Side-chain requirements of a minibinder against an Actinomycetes RNA methyltransferase

The site on this Actinomycetes RNA methyltransferase posed a problem of mixed chemistry. Its strands and loops presented methionine, proline and aromatic side chains among lysines and arginines, so a binder had to cover nonpolar surface while accommodating the charges beside it. All structures and binding effects described here were computational predictions, not measurements.

Target sequence: MSRFDELASLAGHADRKQMFGYPTCVLNGNMFMGLHEDSLILRLAGVDRAEFLSRYDAALFEPMPGRPMKEYVVVPPALAGDDEVDDWVRRSLAYAEQLPPKKGKKQT

Starting binder, a helical protein of 63 residues: MSLEEEYEYYYRIFARFARREGDPYAFRYVRYMEENRNNPERLEDVVFFARLLAEQFLGDELQ

Backbone model:
Amino acid sequence: MSRFDELASLAGHADRKQMFGYPTCVLNGNMFMGLHEDSLILRLAGVDRAEFLSRYDAALFEPMPGRPMKEYVVVPPALAGDDEVDDWVRRSLAYAEQLPPKKGKKQT
Amino acid sequence: MSLEEEYEYYYRIFARFARREGDPYAFRYVRYMEENRNNPERLEDVVFFARLLAEQFLGDELQ
Repeated sequence: MSRFDELASLAGHADRKQMFGYPTCVLNGNMFMGLHEDSLILRLAGVDRAEFLSRYDAALFEPMPGRPMKEYVVVPPALAGDDEVDDWVRRSLAYAEQLPPKKGKKQT
Repeated sequence: MSLEEEYEYYYRIFARFARREGDPYAFRYVRYMEENRNNPERLEDVVFFARLLAEQFLGDELQ
């Protein structure tokens, strides 16, 4: 079982989708966790995101260099392999549960 | 829009963007879209993430 699969089990009710071939977790049309080139990414609410960026000297996710994707942080490898990351995954899931659903795209 | 119509819409946007910017990652995303154009297991995910990225970065390229 991959490390991503272990972390995704904390959000077992989320949908799984592939982001250009990489695994992700999506809740009600809102991606909140994923891998990109072996880096774990998480979507976080503003307070949690600011804490994360400062505490771990982290950066926003850039799917293309120079183009940061708002709200998504890159989890440093040391943290991704540490049990401490579990709380951040749960914060990401809780944020996703609060977001408005994206309903229109399920009908095509 | 049907799924196939959405695919064509976002594919044109991404392909134009990739050619304009010359960004290796943008070309990789376009190539992934092309490789999965006729793959029904992946098409919905392809469109979902193409839309997500377009909304974040490509507002000026949208209709």

Each candidate was made from, and compared with, the working design, meaning the best design up to that point.

1. Once F48L/L52H was introduced, the design became a weaker predicted binder. On helix 3, binder Phe48 had lain against target Lys17, Val26, Gly29 and Lys105, whereas leucine only grazed Gly29. Binder His52 kept the contact with target Met69 and added a hydrogen bond to target Tyr72. Elsewhere, binder Tyr32 and Asp45 lost hydrogen bonds to the target backbone. Removal of the broad phenyl ring was a plausible cause, although the mutations were not separated. Neither was retained.

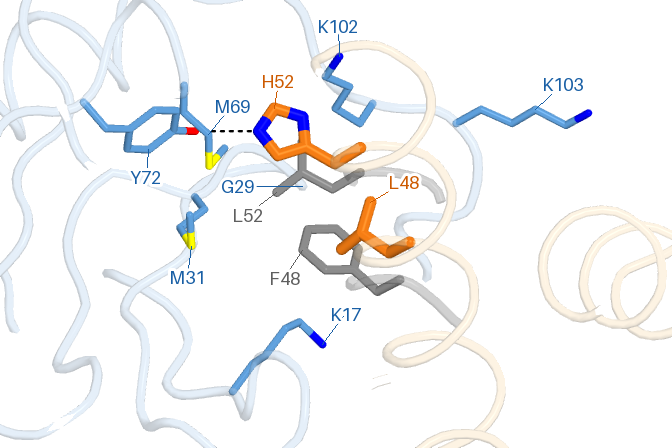
F48L/L52H near target Lys17, Gly29, Met69 and Tyr72, with old side chains in gray, new ones in orange and target residues in blue. Each close-up shows one of several predicted models, with close polar atoms joined by dashes; the discussion ignores those that don't recur across predictions.

2. E21P/Y29L moved predicted binding down relative to the working design. Binder Glu21, on helix 1, had formed a salt bridge with target Arg67, while proline made no lasting contact. On helix 2, binder Leu29 still met target Phe20 but lacked the tyrosine's hydrogen bonds to target His36 and the Pro63 backbone. Those losses, or proline's tendency to disturb a helix, could have been responsible. The pair was discarded.

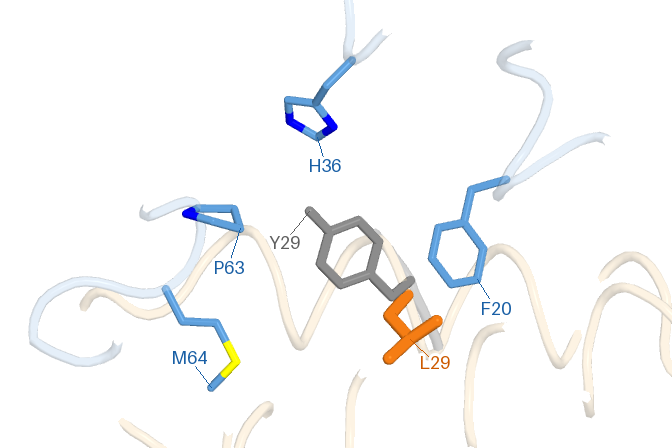
Y29L with target Phe20, His36, Pro63 and Met64.

3. With M1I/S2A/R28K, the complex was predicted to form about as readily as before. The binder's first two residues made no persistent contact with the target in either form. On helix 2, binder Lys28 preserved the positive charge and the salt bridge to target Glu37, consistent with a conservative exchange. The starting sequence remained the working design.

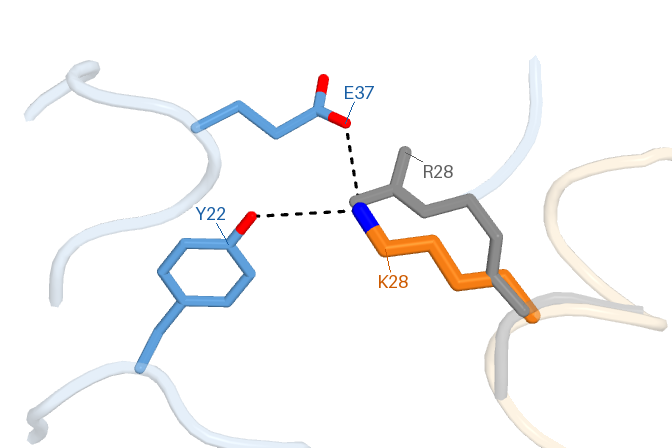
R28K with target Tyr22 and Glu37.

4. For predicted binding, R28G/A50M was roughly neutral. Glycine at binder position 28 abolished the salt bridge to target Glu37, while binder Met50, on helix 3, rested against target Phe20, which alanine had scarcely reached. Either the salt bridge contributed little or the added nonpolar contact offset its loss. The mutations were not carried forward.

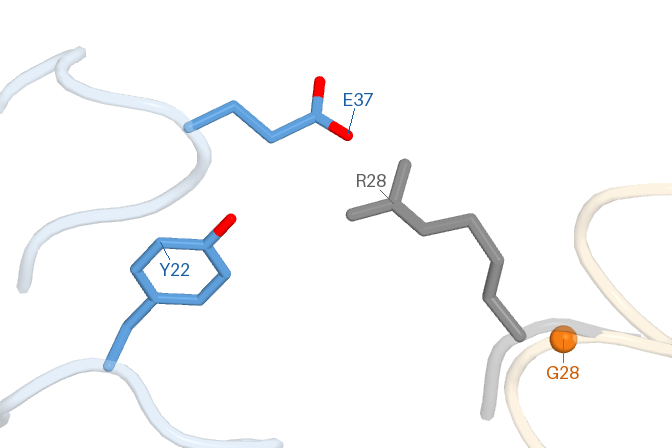
R28G with target Tyr22 and Glu37.

5. Once F49K/A50G was introduced, the modelled binder became far weaker. Binder Phe49, on helix 3, had occupied a broad patch formed by target Lys17, Gln18, Met19, Phe20, Thr24 and Met31. The mutant adopted a different pose, with Lys49 lying against target Pro63 and hydrogen-bonding to its backbone, and Gly50 making no stable contact. A charged side chain was probably ill suited to the surface the ring had covered, and glycine may also have loosened the helix. Both mutations were rejected.

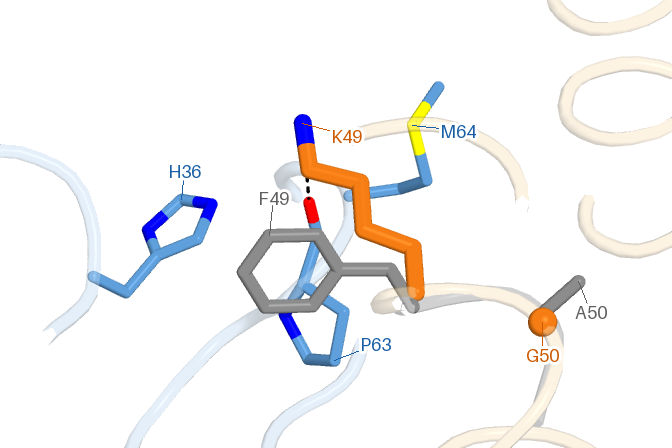
F49K/A50G with target His36, Pro63 and Met64, showing the old binder laid onto the new pose.

6. L52Y moved predicted binding up, and this candidate became the working design. Binder Leu52, on helix 3, had contacted only target Met69. Tyrosine kept that contact, extended to target Met31 and Lys102, and formed hydrogen bonds with the Met31 backbone and target Tyr72. As the sole mutation, it accounted for the gain. The likely reason was its match to a mixed surface, with the ring lying against the methionines and the hydroxyl reaching polar partners beyond the range of leucine.

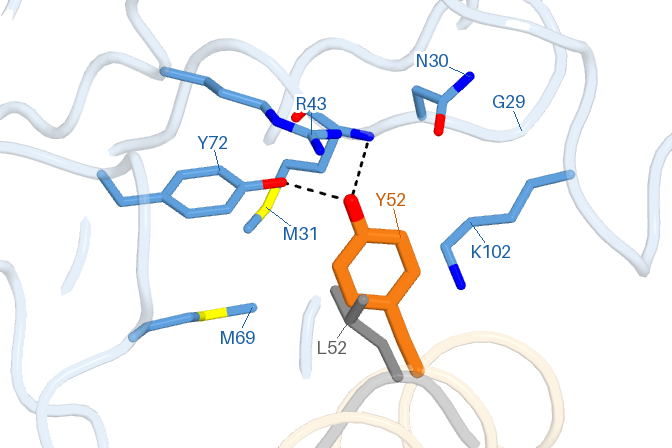
L52Y with target Met31, Met69, Tyr72 and Lys102.

7. After D23W/D45Y/L53Y, the complex was expected to form far less readily. Binder Asp45, on helix 3, had made a salt bridge with target Lys17 and a hydrogen bond to the target Gln18 backbone; tyrosine merely leaned on Lys17. Binder Trp23, in a loop, still touched target Met64, and binder Tyr53 met the same target residues as leucine had, namely Met19, Phe20 and Met69. The larger rings thus found no new partners while a charge pair disappeared. Lost charge complementarity or crowding could have explained the drop, and the set was abandoned.

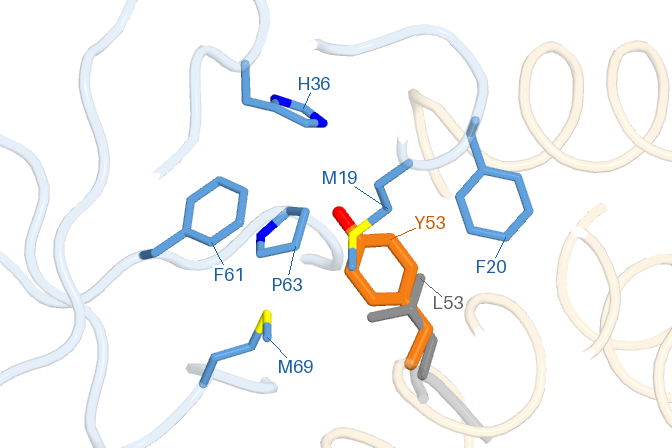
L53Y with target Met19, Phe20, Pro63 and Met69.

8. F17Y/Y52L was detrimental to computed binding. Returning binder position 52 to leucine removed its hydrogen bonds and its contacts with target Met31 and Lys102. On helix 1, binder Tyr17 stayed against target Met64 and hydrogen-bonded to target Arg67, while binder Glu21 lost its salbridge partner in that arginine. Since candidate 6 had isolated the value of Tyr52, the reversion was the probable cause, and the effect of F17Y remained unresolved. The working design kept Phe17 and Tyr52.

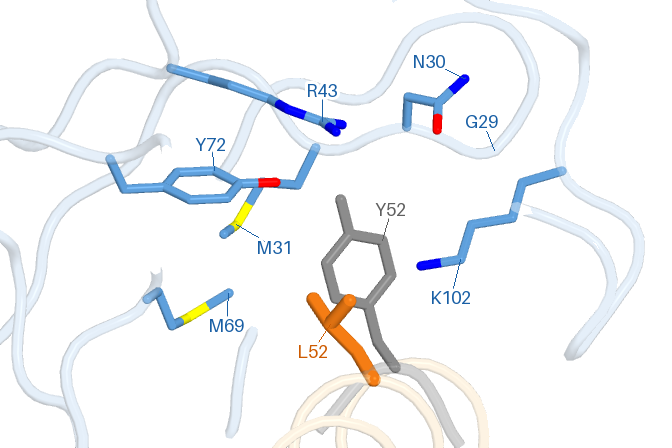
Y52L with target Met31, Met69, Tyr72 and Lys102.

9. Once Y25S/Q56E was introduced, the design became a tighter predicted binder, and both mutations were retained. Binder Tyr25, on helix 2, had touched target Glu37, Met64 and Pro65 and hydrogen-bonded to Glu37; serine kept only the Met64 contact. On helix 3, binder Glu56 lay against target Met69 as glutamine had, and binder Leu53 regained a contact with target Pro63. These contacts did not readily explain the gain. The added negative charge may have suited the basic site, but its effect was not isolated.

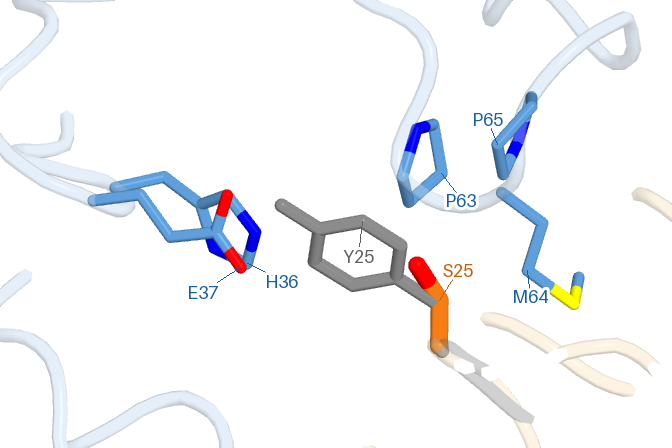
Y25S with target Glu37, Met64 and Pro65.

10. F14W/N38D raised predicted binding above that of the working design, and the pair was carried forward. Binder Phe14, on helix 1, had made no sustained contact, whereas the larger tryptophan reached target Met64. Binder position 38, in a loop, did not engage the target as either residue. Binder Tyr29 and Leu53 no longer nestled against target Pro63. Added cover of the methionine by the indole ring was a reasonable explanation, though an indirect contribution from the aspartate could not be excluded.

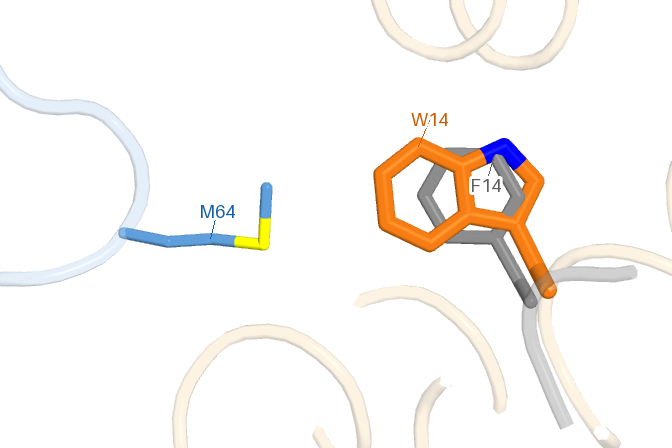
F14W with target Met64.

11. With F27K/Y29N/L58M, the complex was predicted to form more readily, and all three mutations entered the working design. Binder Asn29 kept the contact with target Phe20 but gave up the hydrogen bond to the target Pro63 backbone. Binder position 27 remained outside the interface, and binder Met58 only brushed target Met64. Nearby, binder Trp14 now reached target Phe20, and binder Arg28 exchanged its salt bridge with target Glu37 for a hydrogen bond to the Phe20 backbone. A smaller residue at 29 may have let its neighbours approach, but leucine there had been part of a loss in candidate 2, so size alone was an incomplete explanation.

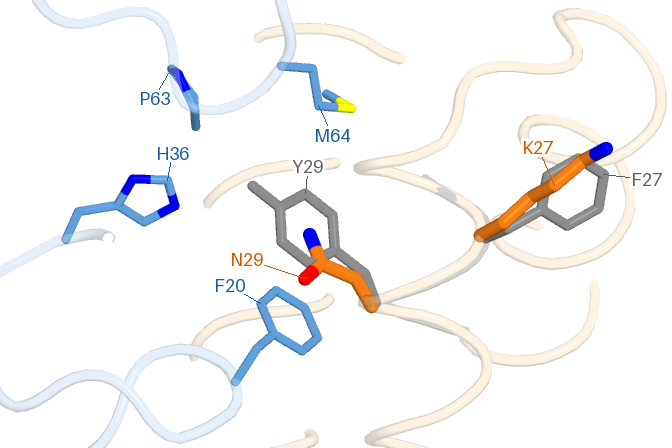
Y29N/F27K with target Phe20, His36, Pro63 and Met64.

12. For modelled binding, E6R/R28K was about neutral. Binder Glu6, on helix 1, had been in marginal contact with target Lys105, and arginine found no steady partner. Binder Lys28 replaced the arginine's hydrogen bond to the target Phe20 backbone with one to target Tyr22 and a salt bridge to target Glu37. The two polar arrangements appeared to be of similar value, and the working design was unchanged.

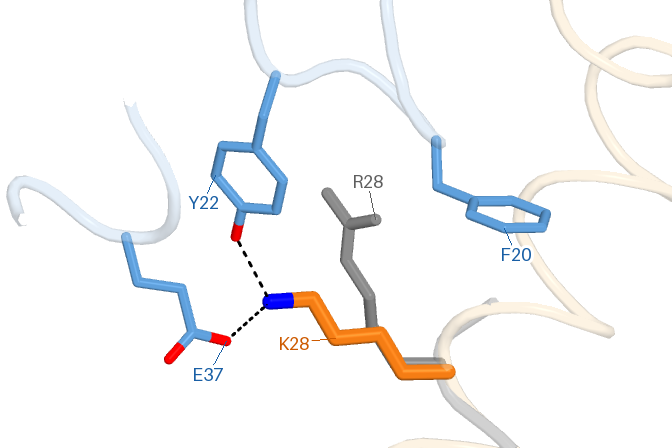
R28K with target Phe20, Tyr22 and Glu37.

13. Once R42K was introduced, the binder was predicted to be neither appreciably tighter nor weaker. On helix 3, binder Lys42 maintained the hydrogen bond to target Gln18 without the arginine's close packing against it. Either long, basic donor seemed adequate here, and the binder kept Arg42.

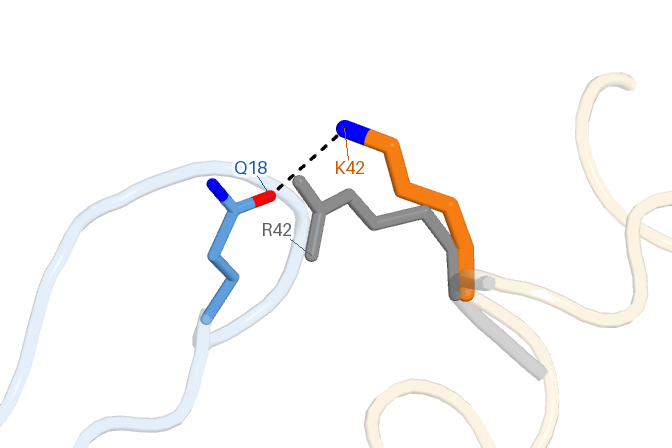
R42K with target Gln18.

14. E6P/F17G sent predicted binding far below that of the working design. Binder Phe17 had covered target Met64 and Arg67, and glycine held neither; binder Pro6 made no lasting contact. The disturbance spread, as binder Phe49 parted from target Phe20 and binder Tyr32 lost its hydrogen bond to the target Gly21 backbone. Loss of the ring probably mattered, but proline and glycine could both also have destabilized helix 1. The pair was discarded.

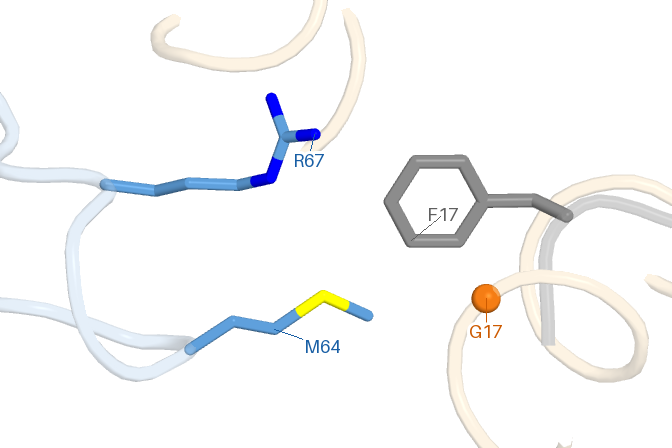
F17G with target Met64 and Arg67.

15. After E6G alone, the complex was expected to form about as readily as before. Only the glancing contact between binder Glu6 and target Lys105 was lost, and the mutation was not adopted. This tolerance suggested that the drop in candidate 14 arose from F17G or from proline's effect on the backbone, rather than from removal of the glutamate.

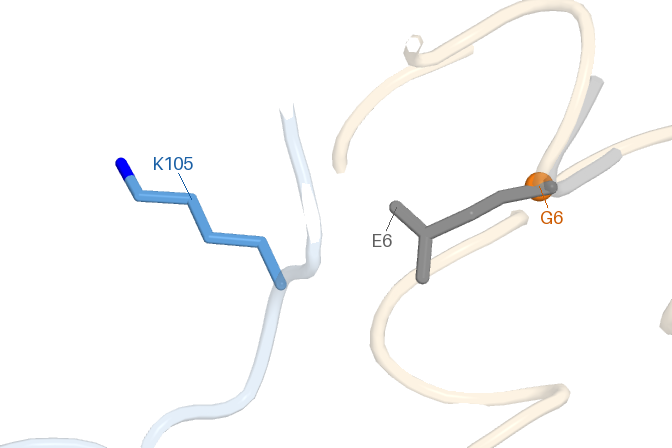
E6G with target Lys105.

16. Y52H/L53M was strongly detrimental to predicted binding. Binder His52 only skimmed target Lys102, losing the tyrosine's contacts with target Met31 and Met69 and its hydrogen bonds to the Met31 backbone and target Tyr72. Binder Met53 retained target Phe20 and Pro63 but not Met69, and the salt bridge between binder Glu55 and target Lys102 disappeared. Histidine was probably too short and polar to stand in for tyrosine, although L53M may have shared in the loss. Neither mutation was kept.

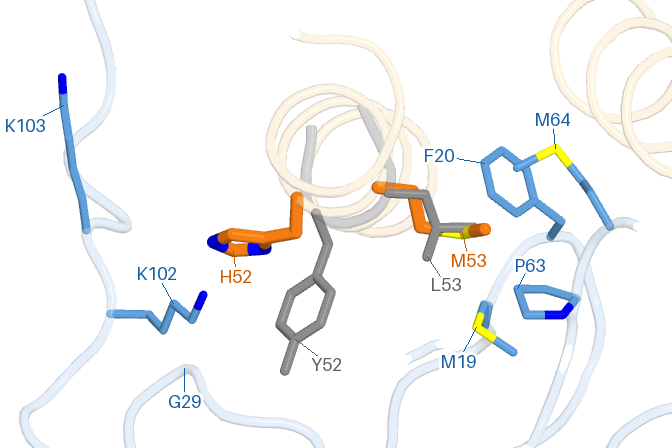
Y52H/L53M with target Met19, Phe20, Pro63 and Lys102.

The best design overall was candidate 11, which carried F14W/Y25S/F27K/Y29N/N38D/L52Y/Q56E/L58M. It was predicted to bind far better than the starting design, and its interface was modelled with confidence.

Final sequence: MSLEEEYEYYYRIWARFARREGDPSAKRNVRYMEENRDNPERLEDVVFFARYLAEEFMGDELQ

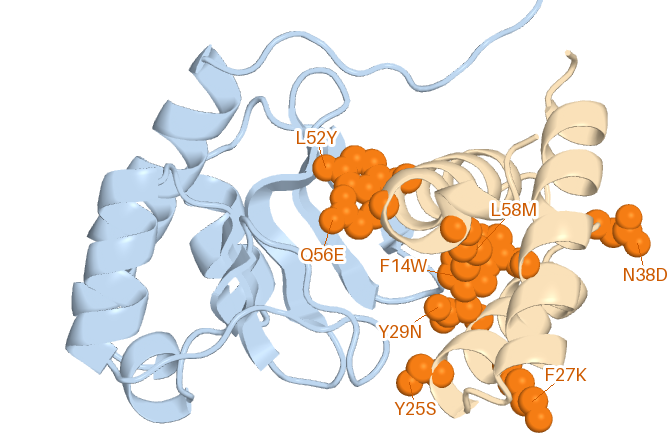
The whole final complex, with the target in pale blue, the binder in pale orange and side chains that differ from the start as orange spheres.

The predictions favored a binder with an aromatic and aliphatic face on helix 3. Binder Phe48 and Phe49 covered the target strands around Lys17, Val26 and Met31, while binder Leu53 and Phe57 met the target loop around Pro63 and Met69. The clearest preference was for tyrosine at binder position 52, which combined nonpolar contact with hydrogen bonds to target Tyr72 and the Met31 backbone. On helix 1, the favored designs placed large aromatic residues, Trp14 and Phe17, against target Met64, although that evidence came from combined mutations.

Around this core, the best model paired binder Glu21, Asp45 and Glu55 with target Arg67, Lys17 and Lys102, respectively. Small polar residues were accommodated at binder positions 25 and 29, and positions 6, 28 and 42 tolerated some substitution. The predictions disfavored candidates that removed the rings at binder positions 17, 48 or 49, replaced Tyr52 with leucine or histidine, traded salt-bridging acids for uncharged residues, or put proline into helix 1.